Scientist: I'd like to understand what makes a minibinder better against Peptidase E from Bacteroidota, whose sequence here may be a single domain. These are the two chains, each numbered from its first residue.
Target: MIKALFFSLWFIFHPVHVTLTSIDYIADSNSLNVFVKMYFDDFLLDMNMLMNDTSGKDISTEDQKSRDIIENYLNSKLLLRVNKKLITGKLNDFVIVDNEVKLNFGYSEVRKPEIISVKNLIMTELYPDQSNLIIIKINEFEEGIKLTSDNTEQILKIK
Starting binder: MSEELEKKAERVLELLKRPVDSLTAEEMRFIMQTVAEIMESGEKPTKFMVKALRVMLKIDKKQLQ

In silico complex, binder last:
């Protein structure tokens, strides 16, 4: 009754500081497919902080400047090491819908992962309560992890 | 896990039974928040967390084509 209504209102008004990332190894192409979902307004704040830019630059879909900004942001905030080698990704595509940014980020020439390090700095300087949720699938290995502003990196040994 | 968090987890399980296309943005947000709360409670990453995230990924990836 009143308690149920209060819980519903709490979820509506309580800011949710989370991102979702999937990391999938594609053995046939020696590549990692990475998907990231984040709130667009949070992304803009974090991006502007990274760029030290108070002008409030806009992001529009499909223009090259916006793609370059997003690509640089991801390579700066999501740091992947496969078999101890830092890898650099390329933005494949993105969309902005209903205050959400959804993007595909690709890494090529990735040999069979035996150890993977994931460091996720997305919004960790912006929000002390940031939760970066990550699911990793490499062949039969599948694991979910949570990285936070207090614990930004995890190393996984792939069996 | 608290009784409240258990009720939230049960609600997430009900939402995960529905067709992927039927979940609203609010329901997806609730799923993500509940998974984050379970992880903060000191629970190990579970098959529950992976299943919930896979459902959300399926919806989101369709929007990218």
């Amino acid at each position: 009754m009143i308690k149920a209504l209060f819980f519903s209102l709490w979820f509506i008004f309580h800011p949710v500081h989370v991102t979702l990332t999937s990391i999938d190894y594609i053995a046939d192409s020696n590549s990692l497919n990475v998907f990231v979902k984040m709130y667009f307004d949070d992304f803009l704040l974090d991006m502007n902080m990274l760029m030290n830019d108070t002008s409030g630059k806009d992001i529009s879909t499909e223009d090259q400047k916006s793609r370059d900004i997003i690509e640089n942001y991801l390579n700066s905030k999501l740091l992947l090491r496969v078999n101890k080698k830092l890898i650099t990704g390329k933005l494949n595509d993105f969309v902005i819908v209903d205050n959400e940014v959804k993007l595909n980020f690709g890494y090529s020439e990735v040999r069979k992962p035996e150890i993977i390090s994931v460091k996720n700095l997305i919004m960790t300087e912006l929000y002390p309560d940031q939760s970066n949720l990550i699911i990793i699938k490499i062949n039969e290995f599948e694991e979910g992890i949570k990285l936070t502003s207090d614990n930004t990196e995890q190393i996984l040994k792939i069996k | 896990m608290s009784e409240e968090l258990e009720k939230k987890a049960e609600r997430v399980l009900e939402l995960l039974k529905r067709p992927v296309d039927s979940l609203t943005a609010e329901e997806m947000r609730f799923i993500m928040q509940t998974v984050a709360e379970i992880m903060e409670s000191g629970e190990k990453p579970t098959k529950f967390m992976v299943k919930a995230l896979r459902v959300m990924l399926k919806i989101d990836k369709k929007q990218l084509q």
How does the starting design sit?

Colleague: Mostly through its third helix. Binder L53, L57 and L64 cover an apolar strip that includes target L20, F35, V95 and I135. Around them, binder D60 forms salt bridges with target K37 and K102, binder R54 pairs with target D24 and E142, and binder K61 also pairs with D24. Helix 2 adds M32, against target V18, T19 and K37, and M39, against target K146. Helix 1 offers little beyond K8 touching target F11. Poses and outcomes alike are computed, not measured: the effects we discuss are likely, but they are a structural model's predictions and remain unverified.

Scientist: Take V50 first, in helix 3, which touches target I135 and E142. What does V50→I do?

Colleague: The mutant is level with the starting design by the score, so the start remains the reference. I50 now rests on target G144 instead. Both side chains are apolar and differ by one carbon, which may be why so little changes.

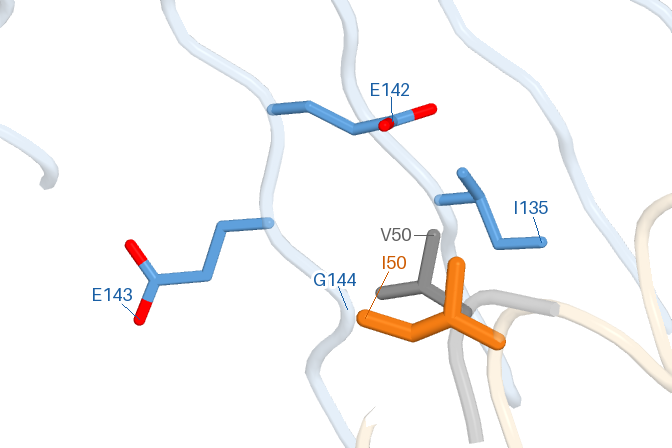
Close-up of V50→I, with the old side chain gray, the new one orange and the target's I135, E142, E143 and G144 blue. In every panel, a dashed line is a polar contact in that particular model; a bond that most other predictions lack is treated as absent in the text.

Scientist: Next, a triple mutant: F30→E and A36→S in helix 2, with K61→L in helix 3.

Colleague: It is a poorer predicted binder, and the reference stands. F30 touched target F11, A36 sat at the edge of V18 and K146, and K61 paired with D24 and bonded to S22. The model finds no reliable placement for the mutant, so new contacts can't be read. Losing an aromatic and a positive charge together may hurt, but the three can't be separated.

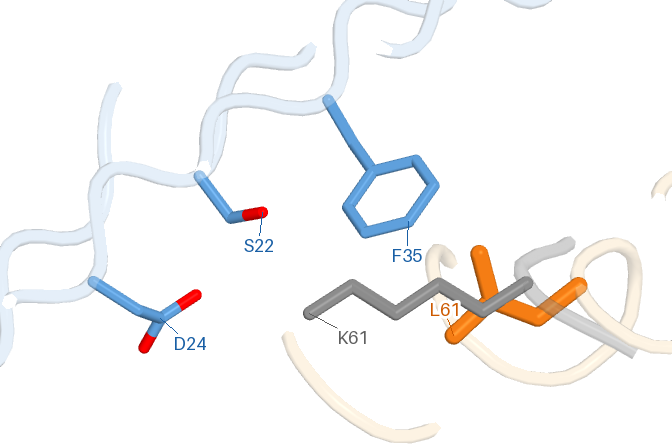
Close-up of K61→L, with the target's S22, D24 and F35.

Scientist: And K61→Q with L64→K, both in helix 3?

Colleague: Inferior by the score; neither mutation is kept. L64 was buried among target F35, V95, L103 and their neighbors, while K61 paired with D24. The mutant's pose is again unreliable. A charged lysine probably suits that largely apolar pocket badly, though the pair doesn't show which change matters more.

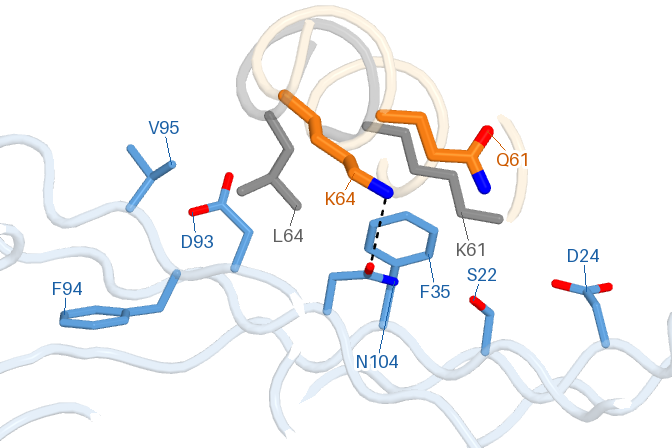
Close-up of L64→K and K61→Q, with the target's S22, D24, F35, D93, F94, V95 and N104.

Scientist: What about M39→A alone, in helix 2?

Colleague: This one is superior by the score and becomes the reference. M39 laid its side chain against target K146; A39 instead has a backbone hydrogen bond to K146. Binder M32 loses its touch on target T19. The smaller side chain may allow a closer approach here.

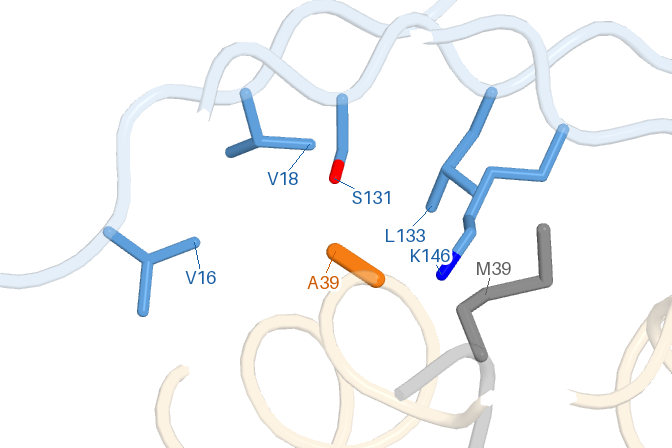
Close-up of M39→A, the old binder laid onto the new pose, with the target's V16, V18, S131, L133 and K146.

Scientist: With A39 in place, what does K61→Q do by itself?

Colleague: It makes a poorer predicted binder, so K61 stays. Q61 still touches target F35 but loses the salt bridge to D24, as a neutral side chain must. The pose shifts, and new contacts from binder M32, K44 and R54 don't make up the difference.

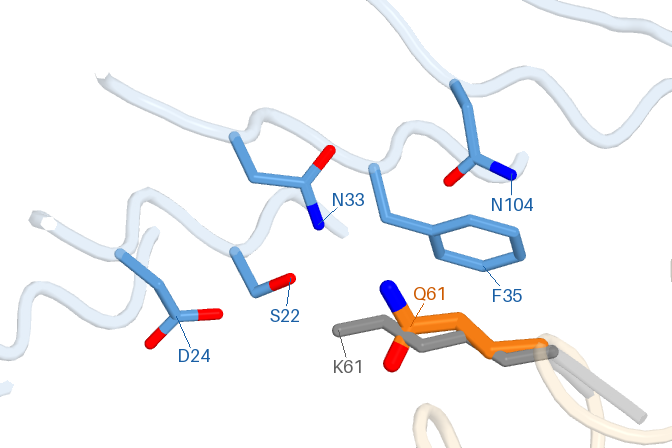
Close-up of K61→Q, with the target's S22, D24, N33, F35 and N104.

Scientist: Now A39→H, together with K44→L in the loop after helix 2.

Colleague: The double mutant is far inferior by the score and is dropped. A39 had its backbone bond to target K146, while K44 had no steady partner. No trustworthy pose emerges. Histidine's bulk may be unwelcome where alanine fits, but K44→L could share the blame.

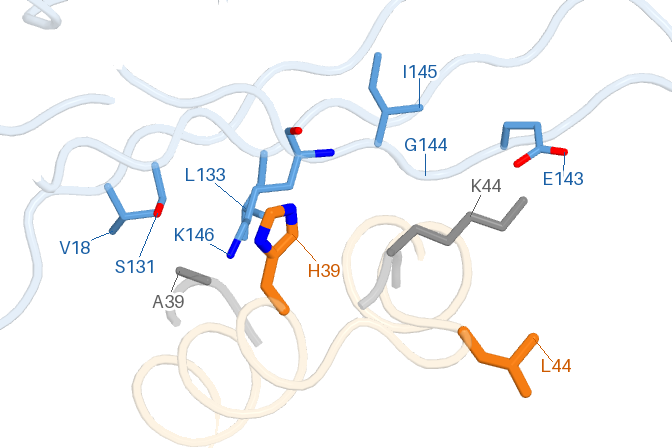
Close-up of A39→H and K44→L, the variant laid onto the earlier design's pose, with the target's V18, S131, L133, E143, G144, I145 and K146.

Scientist: Suppose the loop takes K44→H and P45→Q, and helix 3 takes Q63→V?

Colleague: That is a much poorer predicted binder, and the reference is unchanged. Only Q63 had a steady contact beforehand, a hydrogen bond to target K102. Valine cannot make that bond with its side chain, which may contribute. With the mutant's placement uncertain, the contacts don't explain so large a drop.

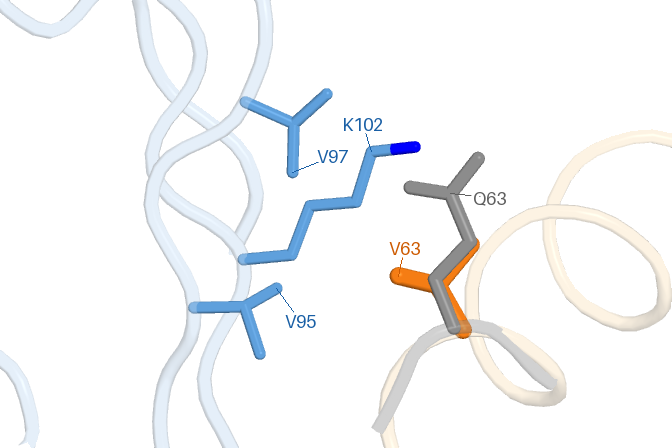
Close-up of Q63→V, with the target's V95, V97 and K102.

Scientist: G42→F in the loop, with L57→V in helix 3?

Colleague: A far better predicted binder, and both mutations join the reference. G42 had no steady contact; F42 has a backbone hydrogen bond to target K146, and binder P45 now touches K146 too. V57 keeps L57's neighbors: target L20, S22 and F35. The firmer loop contact may help, but the two changes arrived together, so neither can claim the gain.

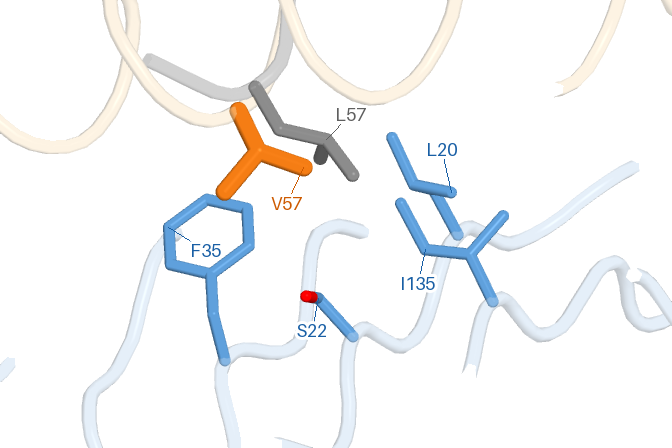
Close-up of L57→V, with the target's L20, S22, F35 and I135.

Scientist: What of L13→K in helix 1 and V20→L in the loop after it?

Colleague: Superior by the score, and both are carried forward. Neither position has a steady target contact before or after, so the interface doesn't explain the gain.

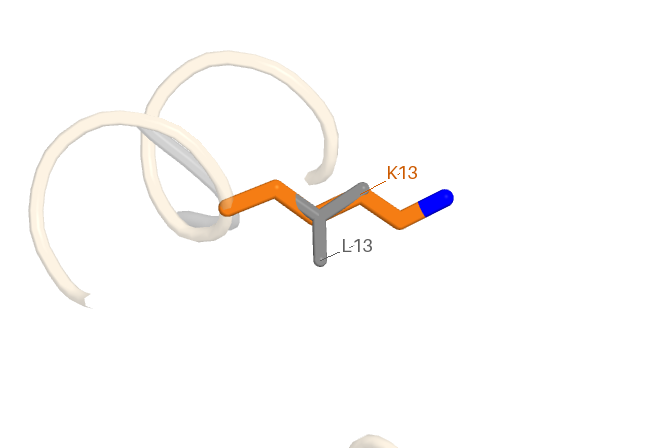
Close-up of L13→K, where no target residue is close enough to be drawn.

Scientist: Then A25→K in helix 2, with V50→I again?

Colleague: No real difference by the score, so neither is kept. K25 gains a salt bridge with target D98, and I50 adds G144 to the contact with I135 that V50 already had. An exposed salt bridge may be worth little here.

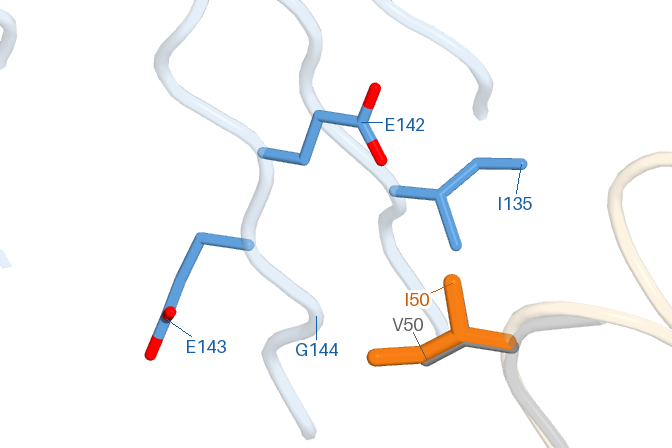
Close-up of V50→I, with the target's I135, E142, E143 and G144.

Scientist: How about R29→Q and A39→G in helix 2, plus L53→F in helix 3?

Colleague: The triple mutant is a poorer predicted binder, and the reference holds. R29's salt bridge with target D98 fades to a marginal contact. G39 keeps the backbone bond to K146 but loses L133. F53 keeps target L20, L133 and I135 and adds T21, while binder V57 loses L20. Binder M32 and Q33 both gain contact with target Y39, so more contacts don't mean a better score. The lost charge at 29 may matter, but nothing isolates it.

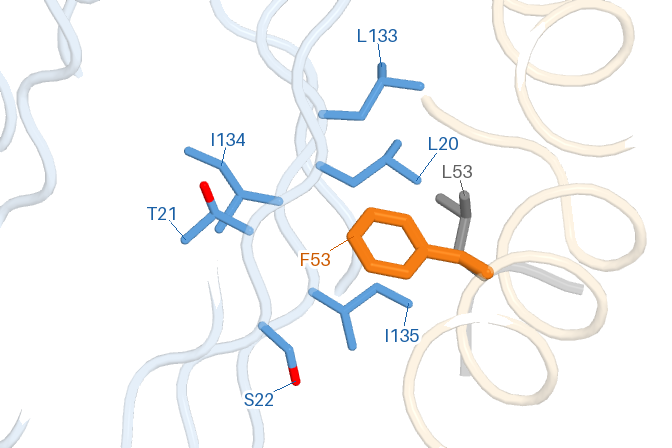
Close-up of L53→F, with the target's L20, T21, S22, L133, I134 and I135.

Scientist: And R29→K, which keeps the charge, with V50→I?

Colleague: Equivalent by the score; the reference is untouched. K29 only grazes target D98, where R29 formed a salt bridge, and I50 again adds G144. Losing that bridge seems tolerable, at least in this pairing.

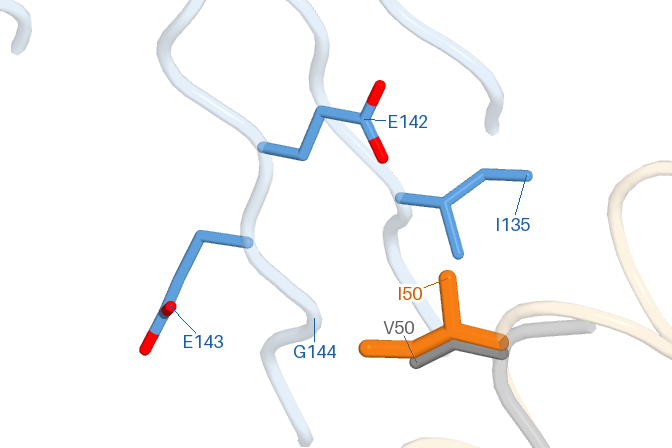
Close-up of V50→I, with the target's I135, E142, E143 and G144.

Scientist: What if M32, in the middle of helix 2, becomes R?

Colleague: The mutant is far inferior by the score, and this time a single change is responsible. M32 rested on target V18 and L20. R32 reaches a salt bridge with target E100 but lies near the like-charged K37. Trading an apolar side chain for a charged one probably costs more than the new bridge returns.

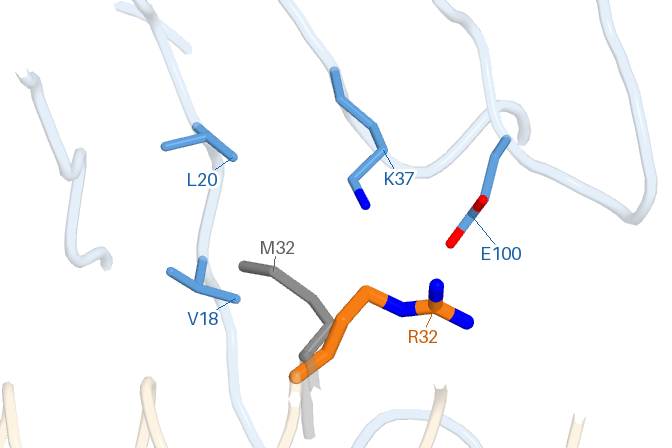
Close-up of M32→R, with the target's V18, L20, K37 and E100.

Scientist: Does Q63→E change anything?

Colleague: Not measurably in the predictions: it scores about the same, and Q63 stays. The hydrogen bond to target K102 gives way to a salt bridge with the same lysine. Both side chains suit a positive partner, which may be why they come out even.

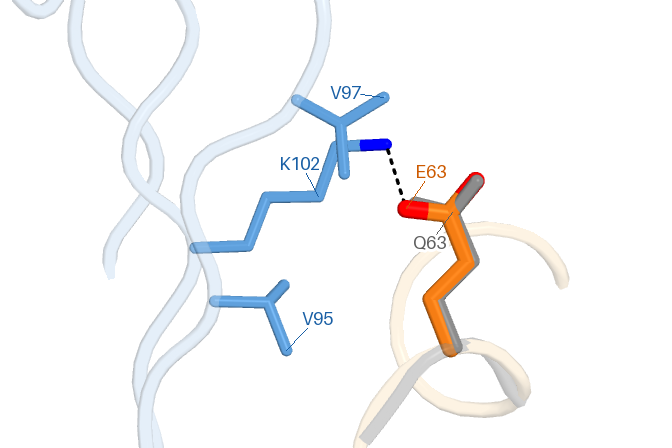
Close-up of Q63→E, with the target's V95, V97 and K102.

Scientist: Next, V12→I in helix 1, R29→K in helix 2 and D60→V in helix 3.

Colleague: Together they give a poorer predicted binder, and none is kept. V60 still touches target F35, K37 and K102, but D60's salt bridges to both lysines are gone. Position 12 has no steady contact either way, and K29 moves to target V16. The backbone bonds from binder A39 and F42 to K146 also vanish. Losing the negative charge between two lysines is a plausible cause, though not an isolated one.

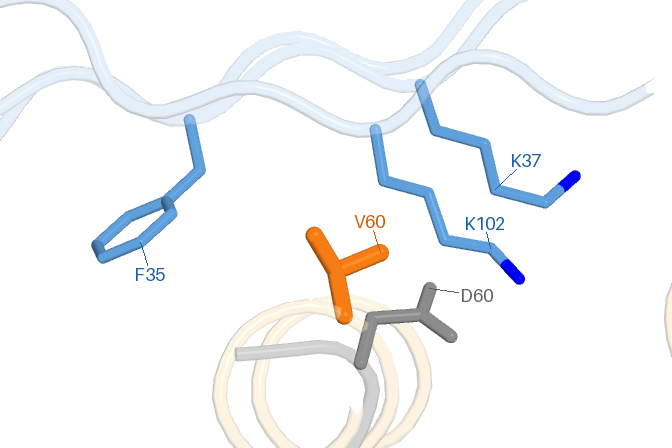
Close-up of D60→V, with the target's F35, K37 and K102.

Scientist: And A39→M, F42→H and V57→L together?

Colleague: Inferior by the score, so A39, F42 and V57 remain. M39 and H42 keep their backbone bonds to target K146, and L57 touches the same L20, S22 and F35 as V57. Binder K61 even regains its salt bridge with D24, while P45 loses K146. The contacts don't account clearly for the drop.

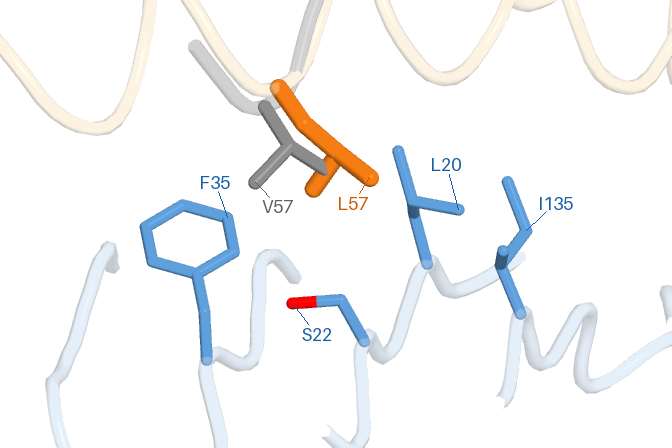
Close-up of V57→L, with the target's L20, S22, F35 and I135.

Scientist: Now I38→L in helix 2, with V50→I and Q63→E in helix 3.

Colleague: This is a better predicted binder, and all three enter the reference. I50 touches target I135 and G144, and E63 has its salt bridge with K102. Position 38 has no steady target contact with either residue. V50→I never moved the score in earlier mutants and Q63→E was neutral alone, so I38→L or the combination may be responsible; the contacts can't say which.

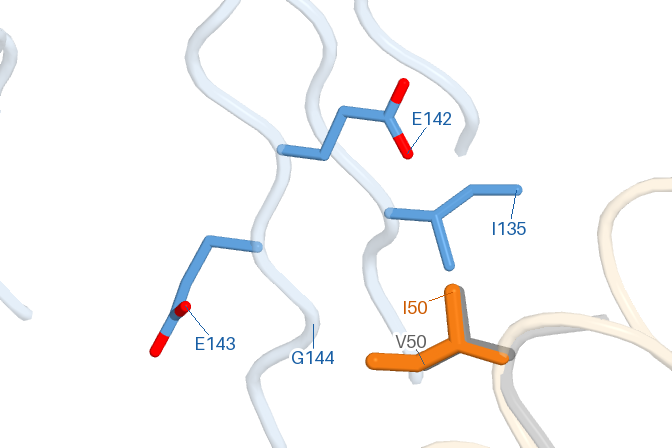
Close-up of V50→I, with the target's I135, E142, E143 and G144.

Scientist: Where does that leave the best design?

Colleague: With this last mutant, the best overall and far superior to the start by the score. It carries L13→K, V20→L, I38→L, M39→A, G42→F, V50→I, L57→V and Q63→E.
Best design: MSEELEKKAERVKELLKRPLDSLTAEEMRFIMQTVAELAESFEKPTKFMIKALRVMVKIDKKELQ

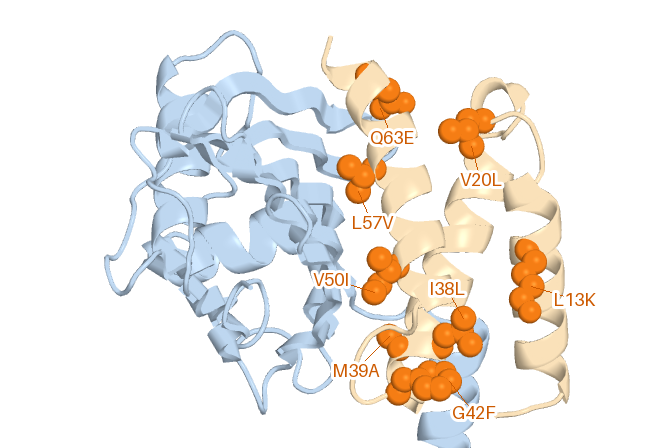
The whole final complex, with the target pale blue, the binder pale orange and the side chains that differ from the start as orange spheres.

Scientist: So what does this target want from a binder?

Colleague: The predictions favor an apolar core from helix 3, with L53, V57 and L64 against target L20, F35, V95 and I135. Position 50 accepts V or I. Helix 2 should keep M32 apolar near target V18; R there is the clearest thing to avoid. At 39, small A beats M in a direct comparison, while G, H and a return to M appear only in poorer groups.

Charge belongs at the rim. D60 suits target K37 and K102, and position 63 accepts Q or E beside K102. R54, never varied, pairs with target E142. K61 is preferred over Q, though its bridge to D24 is absent from the best design, so that bridge can't be the whole story. F42 and P45 place the loop by target K146, but F42's benefit was never separated from V57's.

The things to avoid are a positive charge in the apolar strip and the loss of negative charge beside the target's lysines, though the evidence for both at helix 3 comes from grouped mutations. And a new contact alone is no promise of a better prediction.